# Replacements in a minibinder against Sporosarcina protoporphyrinogen oxidase

Target, protoporphyrinogen oxidase from Sporosarcina: MSTVTIKTIEVCVKETEETVRFADEHFLQEPISYLKSNIAEFLFVESPDFDEIKVDSLALEVDDIFKTYMALFGLQGKKKEAETIRTFIEEKLQHNLNGFSISFSDNEGFWELNVPFDSLKGFDETMSIQDALQLLYEALVGLHEVRANN

Starting binder: SFFLGPKELIRENRRLFTDYKETVKYIQEKYGVTLEDVANEPGYSSFDEDIDLLVKKVKERGFELSEKALELIERFYKSRNQ

Predicted complex (target, then binder):
């Protein structure tokens, strides 16, 4: 599995969605627990590697309610793919589904996913943001492969 | 039809997700019914299906929905329609 290329990371305020700053490369070495320490923020992540797997952008945060590490993103796809997407992600989360959901937007014609990525095998909140993004990216590549074979 | 930018999409998703999570948390705290209790039920696939299944389980256990639960559920469905 190739290393994911990160184009930009914006540090944003949850309430306003305003960008506080653009992260530099040193920020990728911060532990992912940065998000737990800065619960009012989210990371907005763009990568050229997302286009091939039909992912728009990733928003990473710790939610106020479940205190889980969440990835929020859009996924281009068809409404009929519901079972394929759900079954794959549920397995990747090791059937620990607190906070997990998918929803098809009839108005926009794509999937909206909320994934508690701290339930992915290999997650540790002391791992770097770079390693957490790689872990999540690898799961999404796997999803893309299953979707392409159906 | 309206095409939203990526950050606008996240804002819409966050509001719906926040209302969903508040409802799920309240049901768990009030009635002891969790997403794990309904994970094997038919229809477990989306926010509103989750809420419907949780409500069903609450009633199966002999509880009636409180006024607060009804308010949270109504707010969630309003958010979904935006």
């Amino acid at each position: 599995m190739s290393t994911v290329t990160i184009k930009t990371i914006e540090v944003c305020v949850k309430e306003t969605e305003e960008t506080v700053r653009f992260a530099d490369e040193h920020f990728l070495q911060e532990p992912i627990s940065y998000l737990k320490s800065n619960i009012a923020e989210f990371l907005f992540v763009e990568s050229p590697d997302f286009d091939e797997i039909k992912v728009d952008s990733l928003a990473l945060e710790v939610d106020d309610i479940f205190k889980t590490y969440m990835a929020l993103f859009g996924l281009q796809g068809k409404k009929k793919e519901a079972e394929t997407i759900r079954t794959f992600i549920e397995e990747k989360l090791q059937h620990n589904l607190n906070g997990f959901s998918i929803s098809f937007s009839d108005n926009e014609g794509f999937w909206e996913l909320n994934v508690p990525f701290d339930s992915l095998k290999g997650f540790d909140e002391t791992m770097s943001i770079q390693d957490a993004l790689q872990l999540l990216y690898e799961a999404l590549v796997g999803l893309h492969e299953v979707r392409a074979n159906n | 039809s309206f095409f939203l930018g990526p950050k606008e999409l996240i804002r819409e998703n966050r509001r719906l997700f926040t209302d969903y999570k508040e409802t799920v948390k309240y049901i768990q705290e009030k009635y002891g019914v969790t997403l794990e209790d309904v994970a094997n039920e038919p229809g477990y696939s989306s926010f509103d299906e989750d809420i419907d299944l949780l409500v069903k389980k609450v009633k199966e256990r002999g509880f009636e929905l409180s006024e607060k639960a009804l308010e949270l559920i109504e707010r969630f469905y309003k958010s979904r329609n935006q």

All structures and binding effects here were computed, and would need confirming by experiment.

## Trial 1: p.Lys21Leu + p.Ser46Thr

Against the starting design, the first reference, p.Lys21Leu + p.Ser46Thr was predicted to bind equivalently. Leucine kept lysine's packing against target Asp63, Ile65 and Phe66 but lost the Asp63 salt bridge, suggesting that the charge was dispensable. Either side chain at binder position 46 only grazed target Ile102.

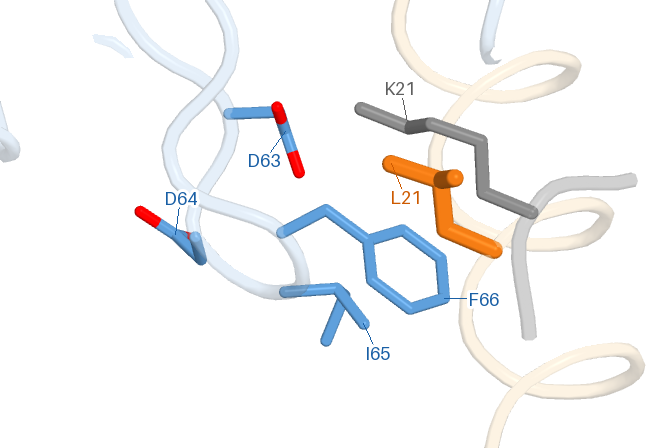
Close-up of p.Lys21Leu, with the old side chain gray, the new one orange, and target Asp63, Ile65 and Phe66 blue. The close-ups each come from a single predicted structure, whose polar contacts are dashed; the description keeps to bonds found in a majority of the models.

## Trial 2: p.Arg14Tyr

The p.Arg14Tyr variant was a weaker predicted binder than the reference. This first-helix arginine had lain against target Lys14 and Phe42 and formed a salt bridge with Glu61, which neutral tyrosine cannot do. The variant could not be placed reliably, so its contacts remained unknown.

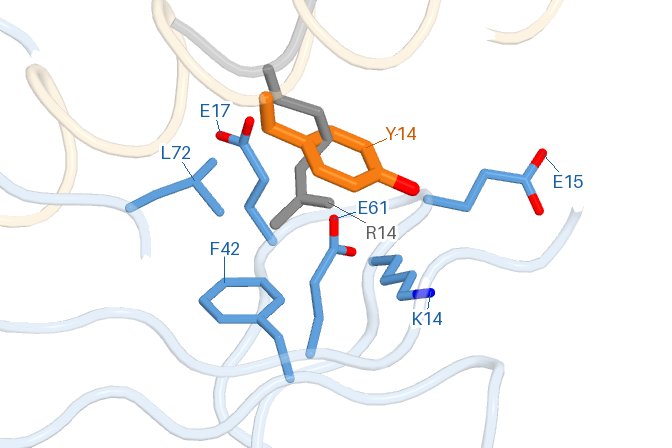
The p.Arg14Tyr site with target Lys14, Phe42 and Glu61.

## Trial 3: p.Leu4Met + p.Arg14Gln

The complex bearing p.Leu4Met + p.Arg14Gln was expected to be looser than the reference, and its geometry was again uncertain. Binder Leu4 had made no consistent contact, so losing the arginine seemed the likelier cause.

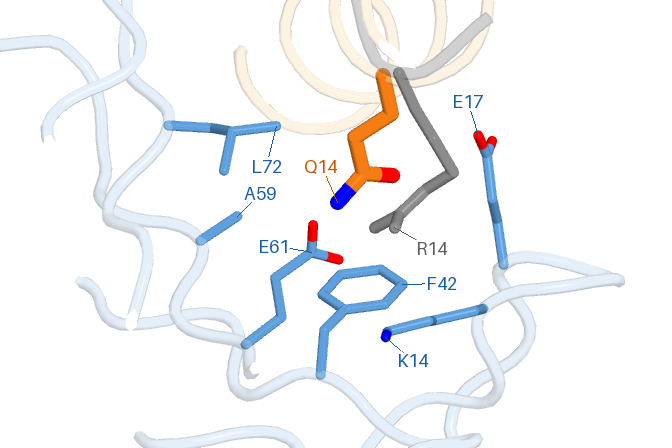
The p.Arg14Gln site with target Glu17, Phe42 and Glu61.

## Trial 4: p.Lys21Leu + p.Ser45Gly

For p.Lys21Leu + p.Ser45Gly versus the reference, predicted binding was equivalent. Leucine again kept the packing without the salt bridge, while glycine gave up a loop contact with target Arg86. The binder shifted and its Phe17 left target Gly99, at no apparent net cost.

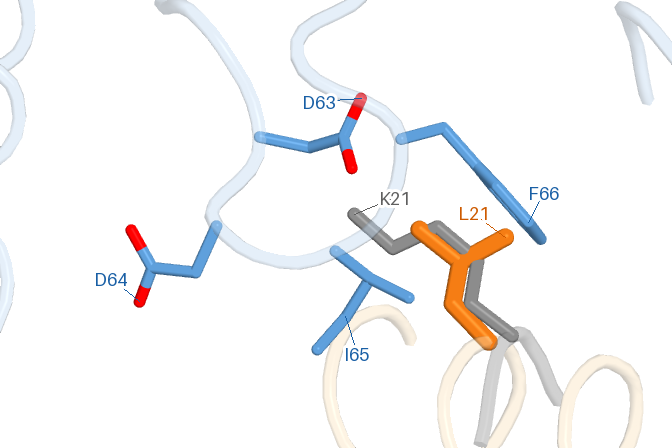
The p.Lys21Leu site with target Asp63 through Phe66.

## Trial 5: p.Phe17Leu

The p.Phe17Leu variant was a stronger predicted binder and became the reference. In the first helix, phenylalanine had touched target Met70, Gly99 and Asn114; leucine kept only Met70. The binder shifted, bringing its Ile10 and Asn13 onto target Leu72, so the smaller side chain may have let the helix settle better against the target's strands.

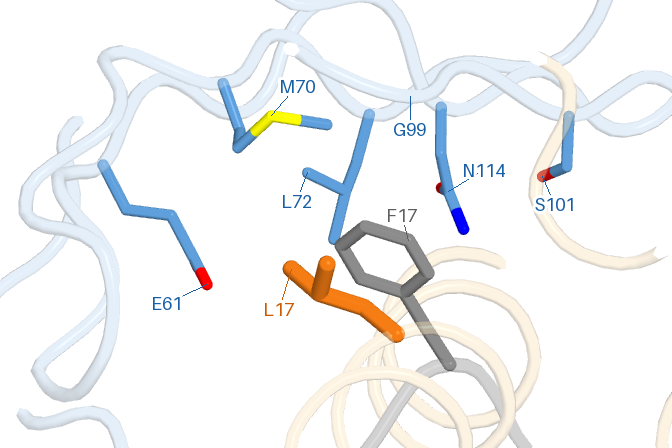
The p.Phe17Leu site with target Met70, Leu72, Gly99 and Asn114.

## Trial 6: p.Ala39Ser + p.Arg80Met

With p.Ala39Ser + p.Arg80Met, the modelled complex was about as tight as the reference. Serine lost a marginal loop contact with target Leu97. In the third helix, methionine gained a backbone hydrogen bond to target Ser103, which arginine had only brushed, without evident benefit.

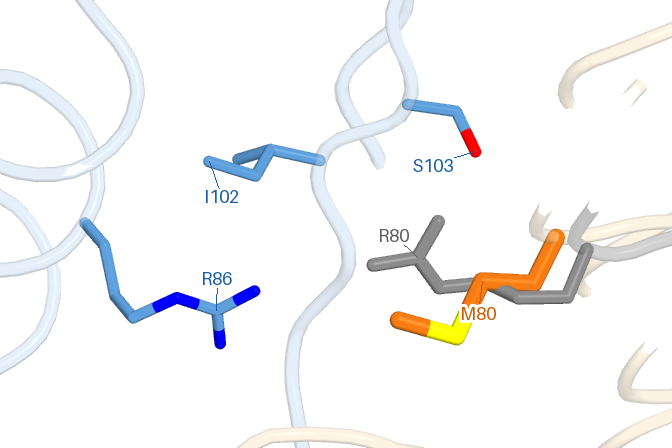
The p.Arg80Met site with target Ile102 and Ser103.

## Trial 7: p.Leu17Ile

Relative to the reference, p.Leu17Ile was predicted to bind far more weakly. Leucine had rested on target Met70, whereas the variant found no dependable placement. Isoleucine branches closer to the backbone, so shape probably mattered here beyond hydrophobicity.

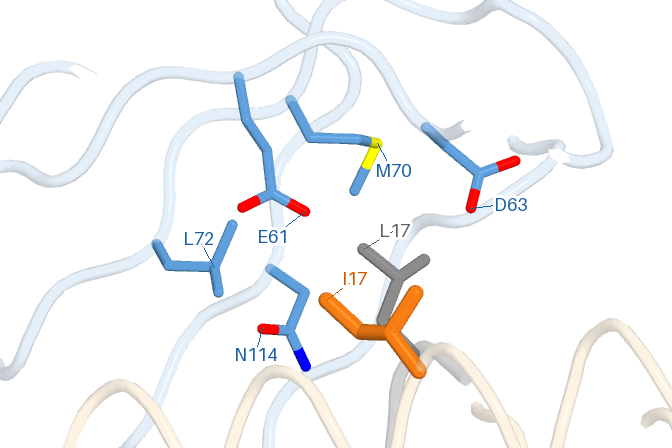
The p.Leu17Ile site with target Met70 and Leu72.

## Trial 8: p.Pro6Leu + p.Leu35Phe

The p.Pro6Leu + p.Leu35Phe variant bound more weakly than the reference in the predictions. Leucine kept proline's contact with target Phe44 and added Asp56 and Ser57, while phenylalanine lost a faint touch on target Leu97. The binder moved, and its Asn13 lost packing on target Leu72 and a hydrogen bond to the Phe73 backbone. Either loop replacement could have been responsible.

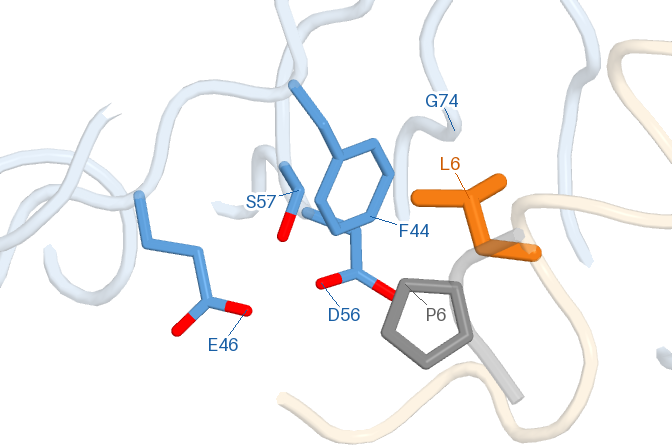
The p.Pro6Leu site with target Phe44, Asp56 and Ser57.

## Trial 9: p.Phe47His

The complex carrying p.Phe47His was predicted to be looser than the reference. This second-helix phenylalanine had covered target Gly99, Phe100, Ser101 and Asn114, with a backbone-to-backbone hydrogen bond to Phe100. In the shifted complex, histidine retained only the Phe100 and Ser101 packing, suggesting that a smaller, polar ring suited this patch poorly.

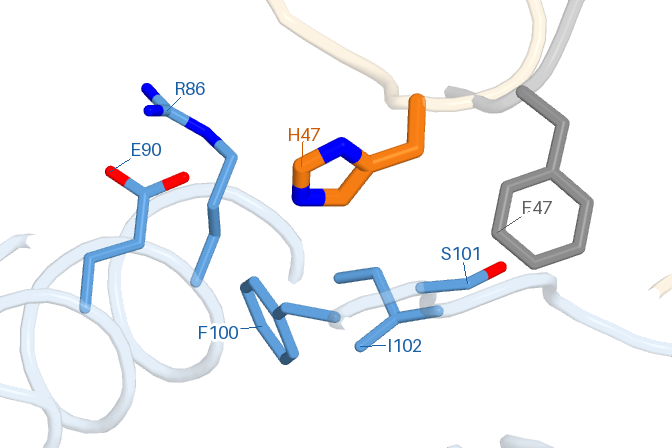
The p.Phe47His site with target Phe100 and Ser101, the old binder overlaid on the new pose.

## Trial 10: p.Ile10Tyr + p.Lys21Ser

Compared with the reference, p.Ile10Tyr + p.Lys21Ser gave far stronger predicted binding, and both replacements were carried forward. Tyrosine kept isoleucine's contacts with target Ala59 and Leu72, exchanged Phe44 for Phe42 and Glu17, and hydrogen-bonded to Glu61. Serine stayed against target Ile65 and Phe66 and hydrogen-bonded to Asp63. Each offered a hydroxyl to an acid beside hydrophobic residues, a plausible benefit, though their contributions were not separated.

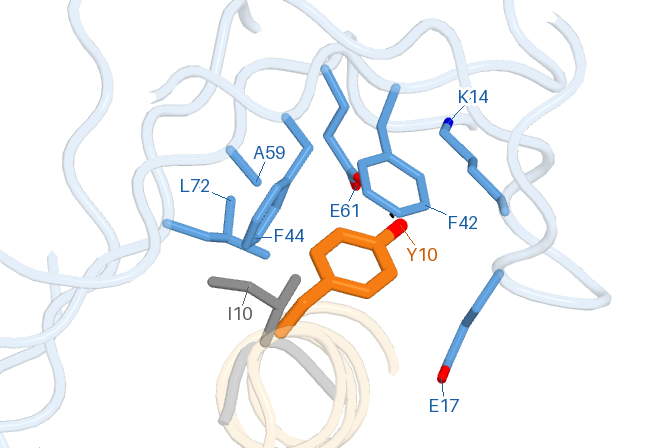
The p.Ile10Tyr site with target Phe42, Ala59, Glu61 and Leu72.

## Trial 11: p.Tyr20Ile + p.Lys25Met

Set against the reference, the p.Tyr20Ile + p.Lys25Met variant was a far weaker predicted binder. Isoleucine lost tyrosine's hydrogen bonds to target Asn98 and the Gly99 backbone, and binder Ser21 lost its bond to target Asp63. Methionine touched target Ile65 as lysine had, so suspicion fell mainly on the missing tyrosine.

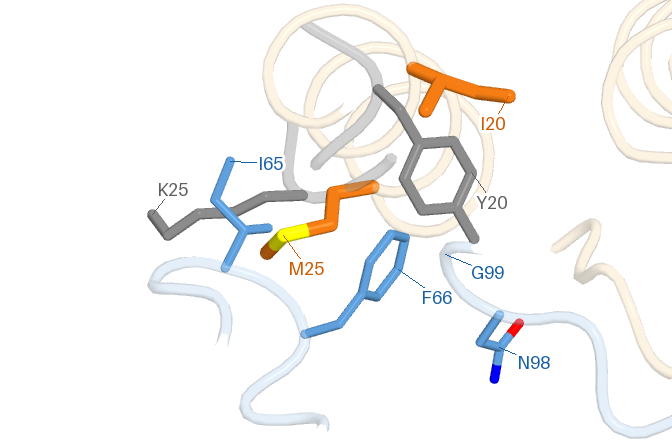
The p.Tyr20Ile + p.Lys25Met sites with target Ile65, Asn98 and Gly99.

## Trial 12: p.Phe2Tyr

The p.Phe2Tyr complex was expected to be no tighter or looser than the reference. The ring moved from target Asp56 and Gln76 to Phe44 and Glu46, hydrogen-bonding to the latter. Binder Phe3 took over the Asp56 contacts, so the terminal loop seemed to trade one comparable arrangement for another.

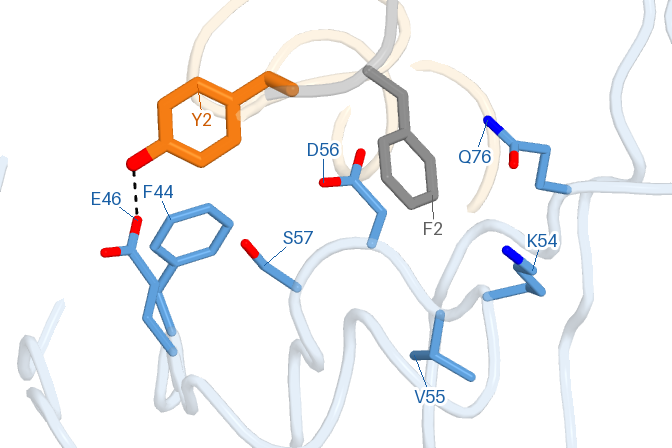
The p.Phe2Tyr site with target Phe44, Glu46, Asp56 and Gln76.

## Trial 13: p.Phe2Arg + p.Ser46Val

For p.Phe2Arg + p.Ser46Val, computed binding was far weaker than for the reference. Arginine formed a salt bridge with target Asp56 but lost the backbone hydrogen bond there and the Gln76 contact. Valine lost serine's packing on target Phe100, neighbouring contacts slipped, and binder Arg14 approached the similarly charged target Lys14. The damage could not be assigned to either replacement alone.

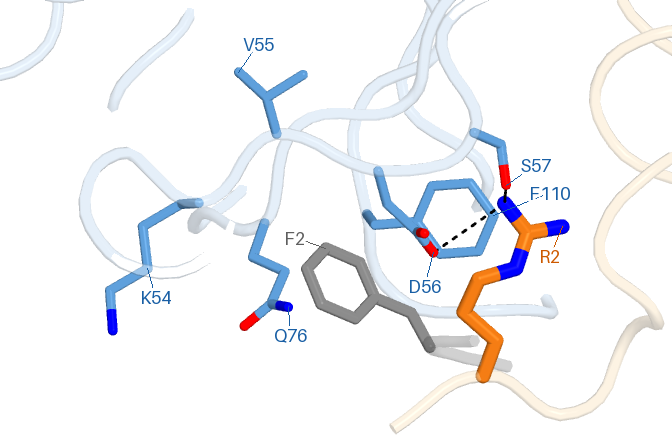
The p.Phe2Arg site with target Asp56 and Gln76.

## Trial 14: p.Pro6Gly + p.Leu9Val

The p.Pro6Gly + p.Leu9Val variant matched the reference in predicted binding. Glycine exchanged packing on target Phe44 for a backbone hydrogen bond to Asp56. The shorter valine kept target Phe110 and gained Phe73 but left Ser57 and Glu112. Binder Asn13 picked up contacts with target Glu112 and Asn114, perhaps compensating.

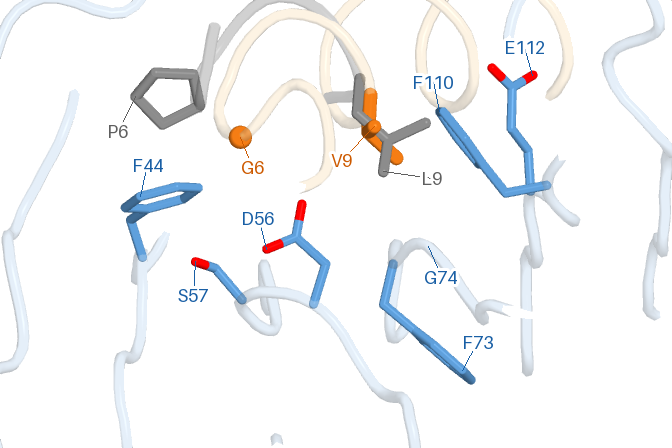
The p.Pro6Gly + p.Leu9Val sites with target Phe44, Asp56, Phe73 and Phe110.

## Trial 15: p.Glu12Arg + p.Arg80Leu

The complex with p.Glu12Arg + p.Arg80Leu was predicted to be tighter, making this variant the reference. Glutamate had sat at the edge of target Glu112, a like charge. Arginine formed salt bridges with target Glu108 and Glu112 and a hydrogen bond to Ser105. Leucine gained a backbone hydrogen bond to target Ser103, as methionine had in the neutral trial 6, so the charge reversal was the likelier, though unproven, contributor.

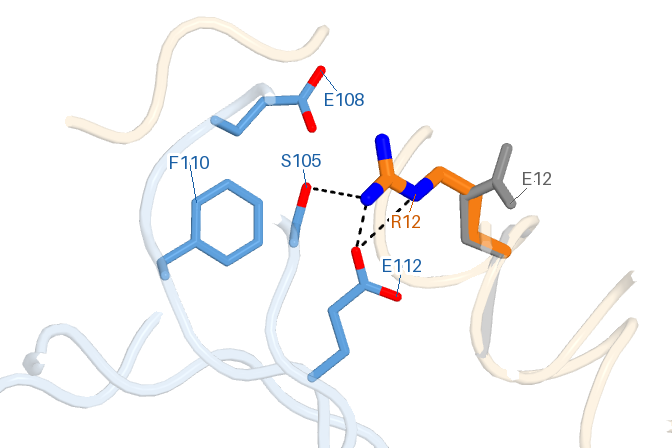
The p.Glu12Arg site with target Ser105, Glu108 and Glu112.

## Trial 16: p.Ser46Thr + p.Asp50Ile

Versus the reference, p.Ser46Thr + p.Asp50Ile was computed to bind more strongly, and both replacements were kept. Threonine preserved the contact with target Phe100. Isoleucine lost aspartate's hydrogen bond to the target Gly99 backbone and only skimmed that loop. The gain may have been indirect, since binder Tyr44 now packed against target Leu97 and hydrogen-bonded to its backbone, while binder Ser45 met target Glu90.

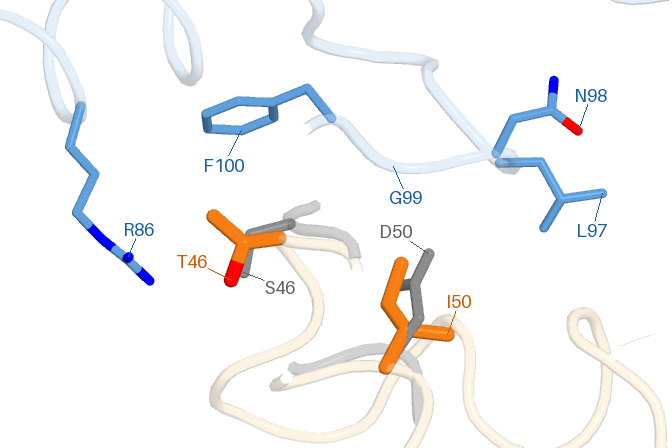
The p.Ser46Thr + p.Asp50Ile sites with target Leu97, Gly99 and Phe100.

## Trial 17: p.Arg11His + p.Glu49Ala

The p.Arg11His + p.Glu49Ala variant was predicted to bind about as well as the reference. Histidine turned a salt bridge with target Glu17 into a hydrogen bond. Alanine removed both a salt bridge with target Arg86 and a like-charge approach to Glu90, effects that may have cancelled.

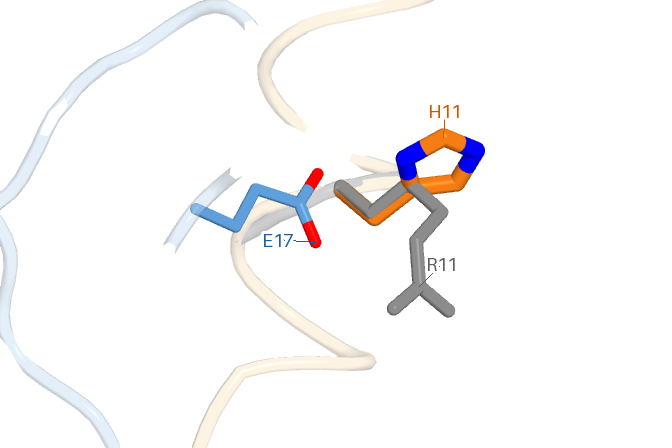
The p.Arg11His site with target Glu17.

## The best design and what the predictions favored

The trial 16 design, carrying p.Ile10Tyr + p.Glu12Arg + p.Phe17Leu + p.Lys21Ser + p.Ser46Thr + p.Asp50Ile + p.Arg80Leu, ranked best, with a confidently modelled interface and far stronger predicted binding than the start.

Final binder: SFFLGPKELYRRNRRLLTDYSETVKYIQEKYGVTLEDVANEPGYSTFDEIIDLLVKKVKERGFELSEKALELIERFYKSLNQ

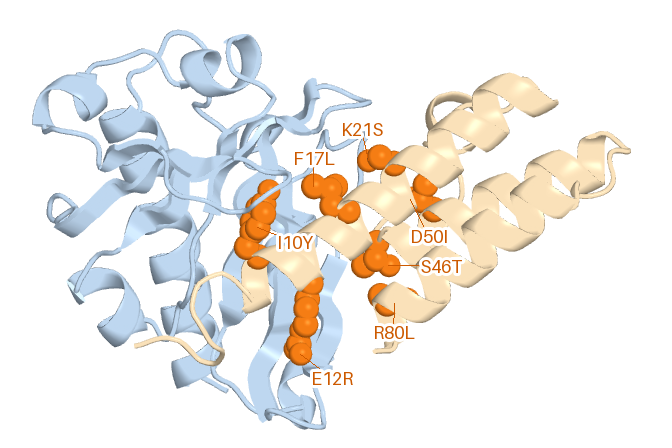
The final complex, with the target pale blue, the binder pale orange and side chains differing from the start as orange spheres.

The predictions favored a first helix matched to the target's mixed hydrophobic and acidic surface. Binder position 17 did best with leucine against target Met70, ahead of phenylalanine and far ahead of isoleucine. Paired replacements supported binder Tyr10 and Ser21 as hydrogen-bond partners for target Glu61 and Asp63, and binder Arg12 opposite target Glu108 and Glu112. Around target Leu97 to Ser101, the favored binder had hydrogen-bonding Tyr20, aromatic Phe47, and Thr46 together with Ile50.

The predictions argued against tyrosine or glutamine in place of binder Arg14, although its one final contact, with target Lys14, did not explain that preference. They also disfavored histidine at binder position 47 and the pairs p.Tyr20Ile + p.Lys25Met, p.Phe2Arg + p.Ser46Val and p.Pro6Leu + p.Leu35Phe. New contacts from the binder's N-terminal loop brought no predicted gain in any variant that altered it.